Q: What surface does the binder cover? The target is a YpoC-like domain-containing protein from Listeria, possibly just one domain, and the binder is a 90-residue minibinder.

Target: MAEFKYAVELTHVDFPAPDVIAEEYDQESIYVSGLPFWQEQQFFTKGGGVLPWKNETDRACRKLAKHMTNLAESMEADLKVHKKPSPVTVRDALGIFLSILFWSNHRPVQLNNLMEQIKTLEIKPLNLEERLEYVLKRGNTFLGFRQLNELTLEQRKLIAKK

Starting binder: SSYFESLLEDDSEDNDDDVQELEDELVEDVKERIEYKEKKGIGASDKLKELIKLAKELLEEADNANSKASRKTAIRKLAEVLDRLFSVPL

The two are predicted to dock like this:
């Protein structure tokens, strides 16, 4: 049985590596619920994927932003019914923001040394380091998720001005 | 724009404990954010100073509120102040 390898560039305490990736995902998929960074995983391990940080980046980011809107609605519904956010919803939303953030700077997401990586980004929300630290700590809360949604909206506005 | 207000307007009986927990989290987040800005805000702008003063006043309003309605009003304003604190750089 071939050994599964998750990209070292995607290793981060707040983004635990999956035990396995189902190989049925379309190699061109920009968004895979439950598996943020599917494009980066393909790129860093096999040189594969469609490299959305280089190709059709505006379209890819807009597609992710539509998914973020749906996740925000799911989060509100989950809190009303279950009083707890879904961990998959939080991770998918974090994945969407980080993908839009990095891809709009023409870079793949890199999570190892994340806080150092974001310092070098040219196009980013105001006060990003403070706000991302808060969101990583509190993303599983309503207020943390609200801030994550605001970060995503701000990045989209910055992209549109370019 | 107001996920927080939508949650607060839910009239479920189970929501009273959940609303209180959310209010307590917001209060703690605002306190932590004030502390962060004061420790690292050497030469803070007039805008940041006024915002911190407003946040402290609202924290006292919430703590001293005589009614659920006045506390809820202070809490809604605190949620907006928290967002503003994140939007003003050090």
């Amino acid at each position: 049985m071939a050994e599964f390898k998750y990209a070292v560039e995607l290793t981060h305490v707040d983004f635990p590596a999956p035990d396995v990736i189902a190989e049925e995902y379309d190699q061109e998929s920009i968004y895979v619920s439950g598996l943020p960074f599917w494009q980066e995983q393909q790129f860093f391990t096999k040189g594969g994927g469609v490299l959305p940080w280089k190709n059709e980046t505006d379209r890819a980011c807009r597609k992710l932003a539509k998914h973020m809107t749906n996740l925000a609605e799911s989060m509100e519904a989950d809190l009303k019914v279950h009083k707890k956010p879904s961990p998959v919803t939080v991770r998918d939303a974090l994945g969407i923001f980080l993908s839009i953030l990095f891809w709009s700077n023409h870079r793949p997401v890199q999570l190892n040394n994340l806080m150092e990586q974001i310092k070098t980004l040219e196009i980013k929300p105001l006060n990003l380091e403070e706000r991302l630290e808060y969101v990583l700590k509190r993303g599983n809360t309503f207020l943390g998720f609200r801030q994550l949604n605001e970060l995503t909206l701000e990045q989209r506005k910055l992209i549109a001005k370019k | 724009s107001s996920y927080f207000e939508s949650l607060l307007e839910d009239d479920s009986e189970d929501n009273d404990d959940d609303v209180q927990e959310l209010e307590d989290e917001l209060v703690e987040d605002v306190k932590e954010r004030i502390e962060y800005k004061e420790k690292k805000g050497i030469g803070a702008s007039d805008k940041l100073k006024e915002l911190i003063k407003l946040a402290k006043e609202l924290l006292e309003e919430a703590d001293n509120a005589n009614s659920k309605a006045s506390r809820k009003t202070a809490i809604r304003k605190l949620a907006e102040v928290l967002d503003r604190l994140f939007s003003v750089p050090l």

A: A mostly helical surface, where the target's Y134, F142 and L143 lie among charged residues such as E130, R138 and R146. The binder meets it mainly with helices 1, 2 and 4. All structures and binding outcomes here are computed, not measured.

Q: In the first round, does Y3K+R33Y bind less well than the starting design?

A: No, it is predicted to bind about as well, so the start remains the working design. Binder position 3, in helix 1, trades contact with the target's E76 and F142 for a salt bridge to E73. Position 33, in helix 2, gives up its salt bridge to E130 and rests against Y134. The pose shifts, and gains may offset losses.

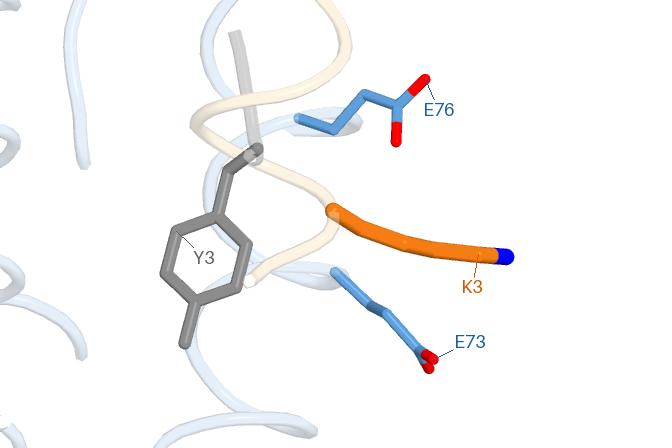
Y3K near target E73 and E76, with the old binder overlaid on the new pose, the old side chain gray, the new orange and target residues blue. Dashes in these pictures mark polar contacts in a single prediction; some don't hold up in repeat predictions, and the text doesn't count them.

Q: With F4Y+K37Y, is binding tightened or loosened?

A: Greatly loosened, by prediction, with no reliable pose. The binder's F4, in helix 1, lies against target F142, and K37, in helix 2, pairs with E130. Adding a hydroxyl to an oily contact or removing the charge could each be responsible.

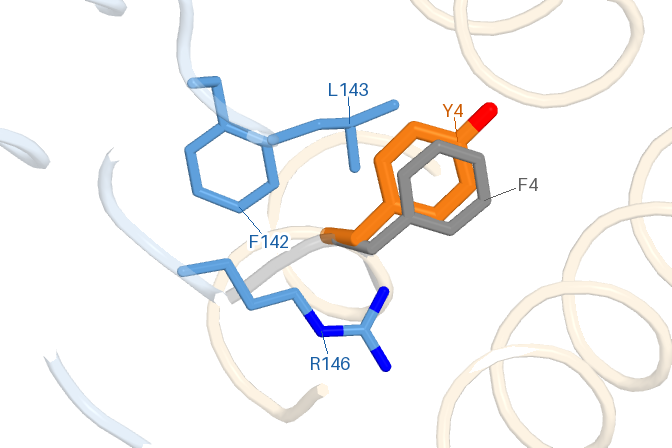
F4Y with target F142, L143 and R146.

Q: Is binding enhanced by R33H+F86A?

A: No, predicted binding is sharply diminished, and the placement is uncertain. The binder's F86, in helix 4, covers target R131, Y134 and Q147, which alanine is too small to do. Since R33Y was tolerated earlier, F86A is the likelier cause, though histidine is not cleared.

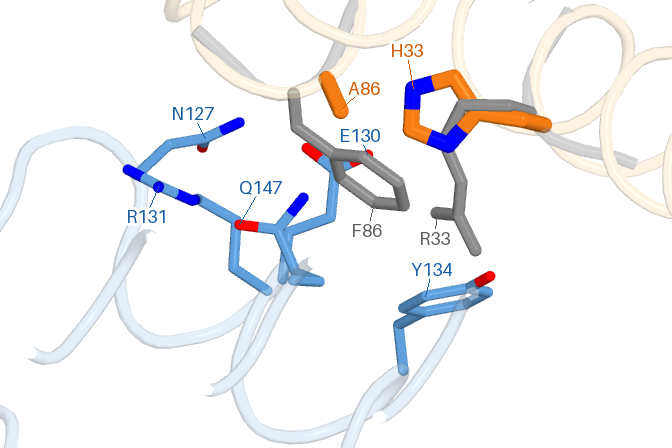
R33H+F86A overlaid on the earlier pose, with target E130, R131, Y134 and Q147.

Q: Characterise the outcome of S1I+K37Q.

A: Severely impaired binding is predicted, without a dependable pose. The binder's terminal S1 only grazes target R146, while glutamine cannot keep K37's salt bridge to E130. Both K37 replacements accompany large losses, suggesting that charge matters, although neither comes alone.

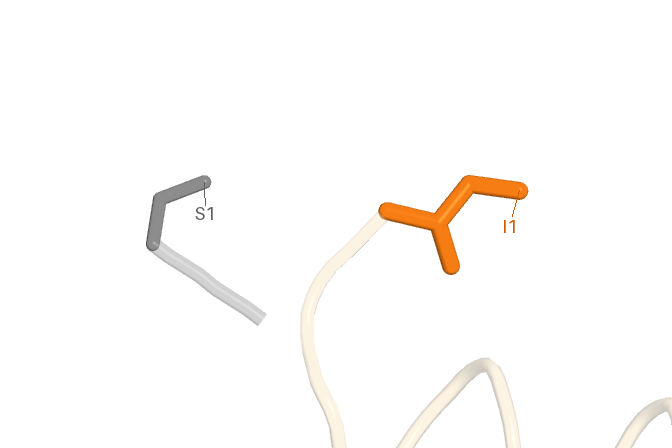
S1I overlaid on the earlier pose, with no target residue close enough to draw.

Q: Does Y3W+F4Q damage the interface?

A: Yes, binding likely suffers in the model. Both helix 1 positions leave target F142: W3 lies against F145 and R146, and Q4 hydrogen-bonds to R146. The binder's D18 also loses its salt bridge to K83. Polar glutamine may be a poor substitute for a ring beside F142.

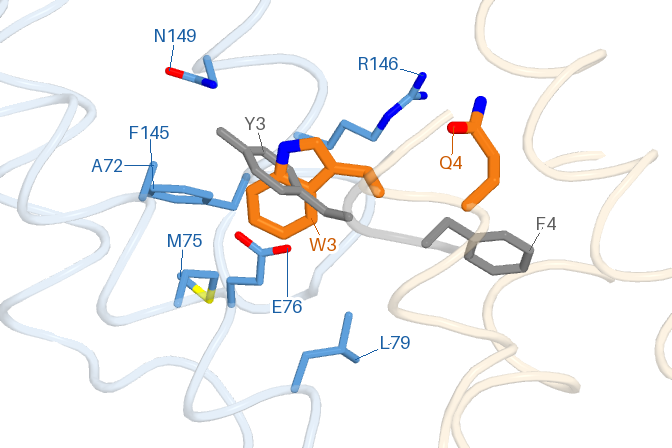
Y3W+F4Q with target E76, L79, F145 and R146.

Q: Does L26V+D46P bind less well than the working design?

A: No, it is predicted to bind better and becomes the working design. In helix 2, V26 touches target L143 as leucine did. Position 46, in helix 3, has no lasting target contact before or after. Elsewhere, the binder's E21 reaches K83, and R33 adds E133 and Y134. The smaller valine may let helix 2 settle differently, but either mutation could be responsible.

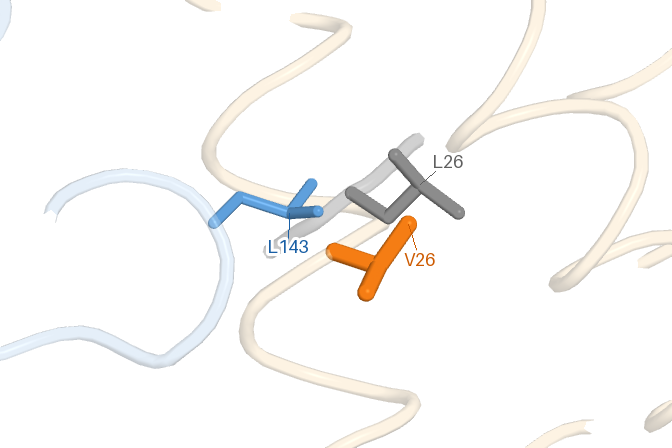
L26V with target L143.

Q: Does L22Y+L82K tighten or loosen binding?

A: It loosens it greatly, going by the prediction. Position 22, in helix 2, merely switches from brushing target F142 to brushing L143. In helix 4, L82's nonpolar contact with L143 gives way to a lysine hydrogen bond with Y134. Putting a charge at this hydrophobic spot probably costs more than that bond returns.

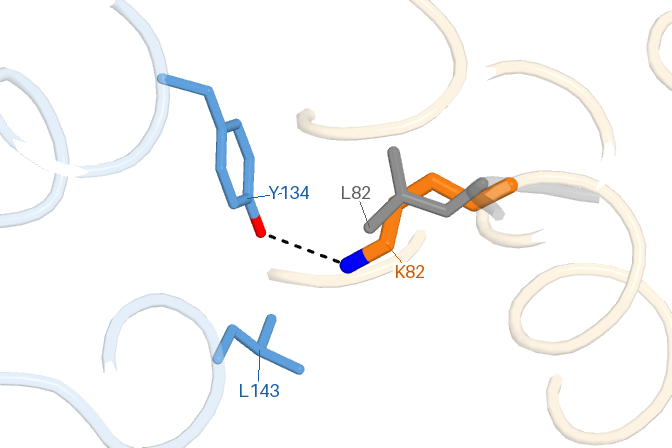
L82K with target Y134 and L143.

Q: Is binding enhanced by E28D+F86V?

A: No, the model has it diminished. In helix 2, the shorter D28 loses the salt bridge E28 made with target R138. V86 keeps the backbone hydrogen bond to N127 and touches R131, Y134 and Q147, but no longer E130. Lost reach at either position could explain it.

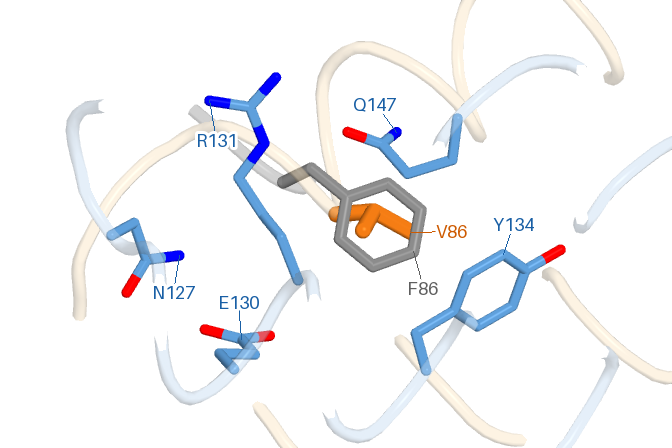
F86V with target N127, E130, R131, Y134 and Q147.

Q: How would you characterise D29Q+R33L?

A: Predicted binding is heavily impaired, and no convincing pose emerges. In helix 2, D29 hydrogen-bonds to target Y134 and pairs with R138, while R33 now pairs with E130 and E133. Neutral replacements can form none of those salt bridges.

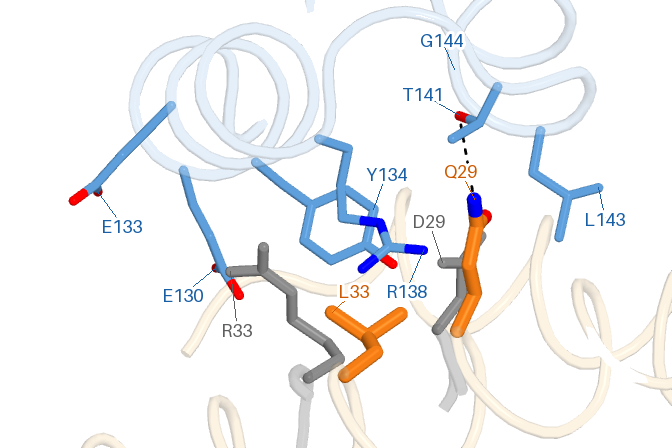
D29Q+R33L with target E130, E133, Y134 and R138.

Q: Can you tell me whether E25P+D29Y damages the interface?

A: Yes, binding likely suffers badly, as the model finds no trustworthy pose. The binder's E25 pairs with target K84 and touches T141. Proline removes that charge and may distort helix 2, while tyrosine puts a bulky neutral ring where D29 meets R138.

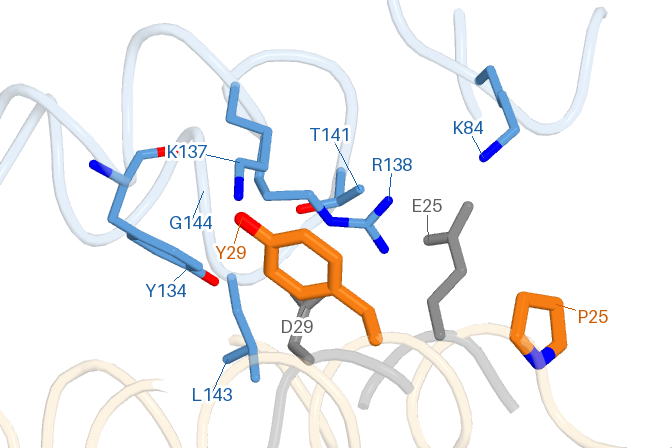
E25P+D29Y overlaid on the earlier pose, with target K84, Y134, R138 and T141.

Q: Does D29K+A79T bind less well than the working design?

A: Yes, far less well by prediction, and the pose is unresolved. Lysine would face target R138 with a like charge. A79, in helix 4, has a backbone hydrogen bond to R146, and branched threonine might crowd that approach. Every D29 replacement so far fares badly, pointing to the aspartate, though each has a partner mutation.

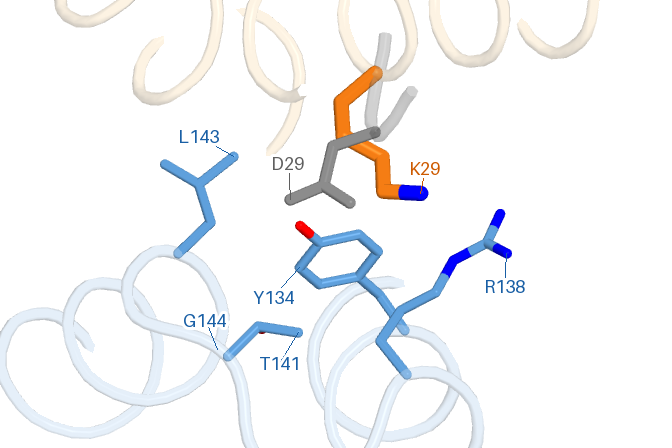
D29K with target Y134, R138 and T141.

Q: With L8P+E32I, is binding tightened or loosened?

A: Much loosened, by the look of the prediction. Binder position 8, previously without a stable target contact, touches H82 as proline. In helix 2, I32 loses E32's salt bridge to K137, along with its unfavorable closeness to E133. The pose shifts and the binder's F4 leaves F142, perhaps because proline disturbs helix 1.

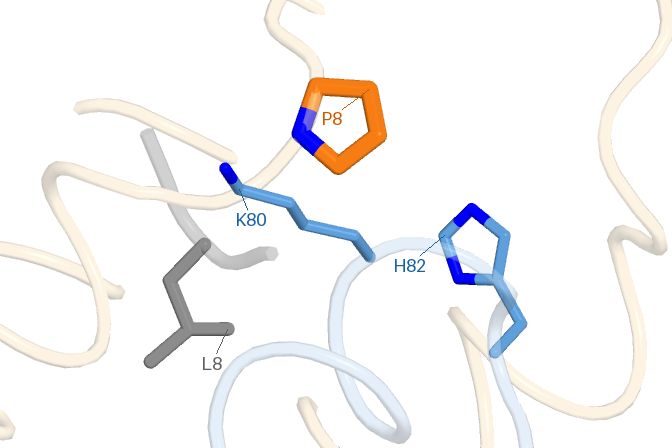
L8P with target K80 and H82, the old binder overlaid on the new pose.

Q: Is binding enhanced by L82F+F86M?

A: Yes, predicted binding is greatly enhanced, and this becomes the working design. F82 keeps leucine's contact with target L143 and adds Y134 and Q147. M86 retains R131, Y134, Q147 and the backbone bond to N127, but drops E130. The binder's V26 also reaches F142, and E5 pairs with R146. The ring may fill space one helical turn from a flexible methionine that accommodates it, but their contributions cannot be separated.

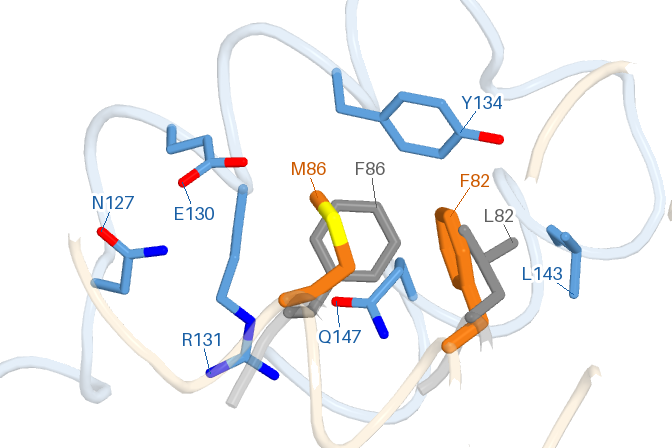
L82F+F86M with target R131, Y134, L143 and Q147.

Q: Characterise the outcome of S1A+Y3H.

A: Predicted binding is essentially unchanged, so the working design stays. Binder position 1 loses a glancing contact with target E76. Position 3 leaves K80 for A72 and E73, and hydrogen-bonds to E76. The binder's D29 loses its hydrogen bonds to Y134 and T141, so those particular bonds may be dispensable.

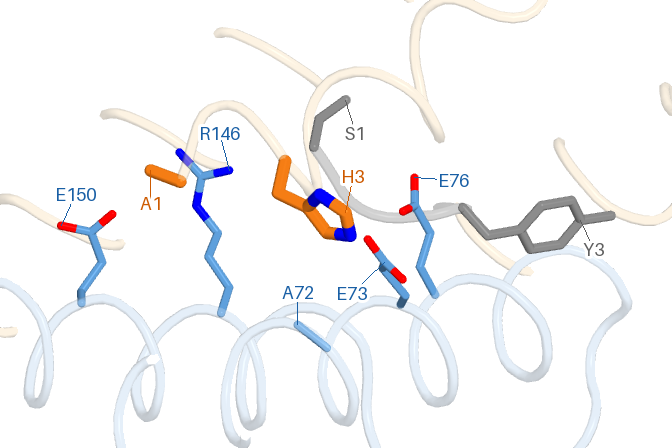
S1A+Y3H with target A72, E73 and E76, the old binder overlaid on the new pose.

Q: Would D83S+M86L damage the interface?

A: No, binding likely holds in the model, and the working design is kept. In helix 4, D83 pairs with target R146 and hydrogen-bonds to Q147, but sits near negative E150. Serine trades all that for a hydrogen bond to E150, plausibly an even exchange. L86 keeps Y134, Q147 and the N127 bond, swapping R131 for E130.

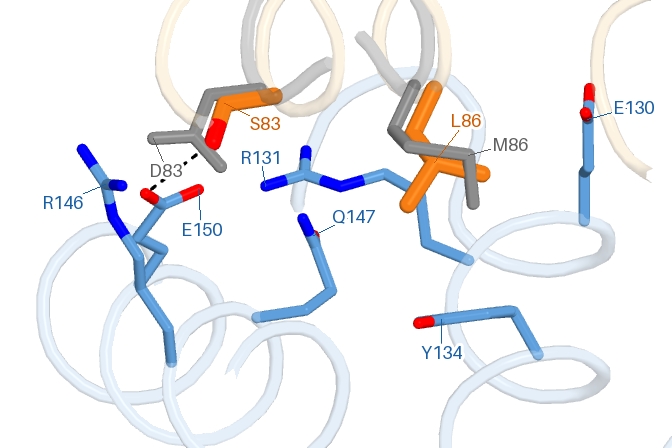
D83S+M86L with target Y134, R146, Q147 and E150.

Q: Does Y3F+P89Q bind less well than the working design?

A: No, about as well by prediction, so it is not adopted. The binder's position 3 moves from target K80 to M75, E76, L79 and F142. In the tail, Q89 hydrogen-bonds to the backbone of N127, which proline only skimmed. Losing the binder's E5 and D18 salt bridges may cancel these gains.

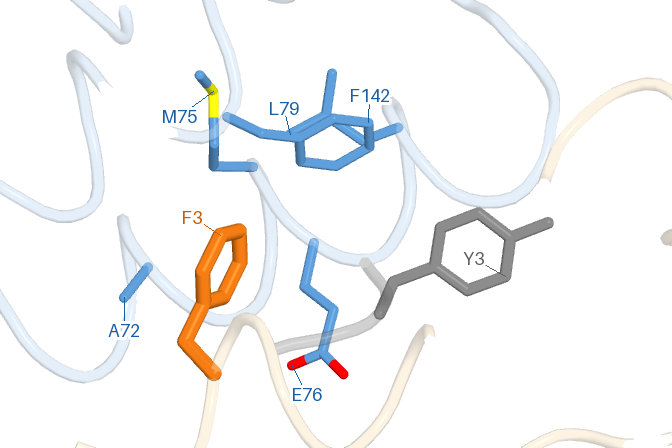
Y3F with target M75, E76, L79 and F142, the old binder overlaid on the new pose.

Q: Which design comes out best overall?

A: The one carrying L26V+D46P+L82F+F86M. It is predicted to bind far better than the start, with a confidently modelled interface.

Final binder: SSYFESLLEDDSEDNDDDVQELEDEVVEDVKERIEYKEKKGIGASPKLKELIKLAKELLEEADNANSKASRKTAIRKLAEVFDRLMSVPL

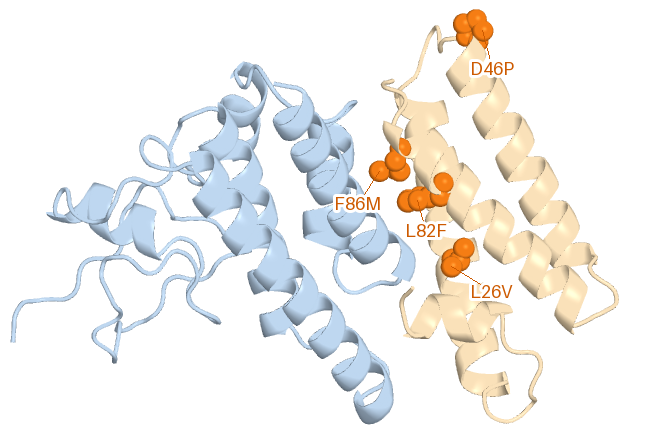
The whole final complex, with the target pale blue, the binder pale orange and side chains that differ from the start as orange spheres.

Q: What does this target want from a binder?

A: The predictions favor hydrophobic cover for the target's Y134, F142 and L143, though paired mutations make each assignment an inference. On the binder, that means phenylalanine at 4 and 82, valine at 26, and methionine or leucine at 86. Around these, they favor complementary charges, especially D29 facing target R138 and K37 facing E130. Binder positions 3, 83 and 89 look more forgiving, and 33 accepts tyrosine in one pairing.

The predictions argue against replacing D29 or K37, adding polarity at 4, placing a charge at 82, shrinking 86 to alanine or valine, and putting proline at 8 or 25 in the helices that meet the target.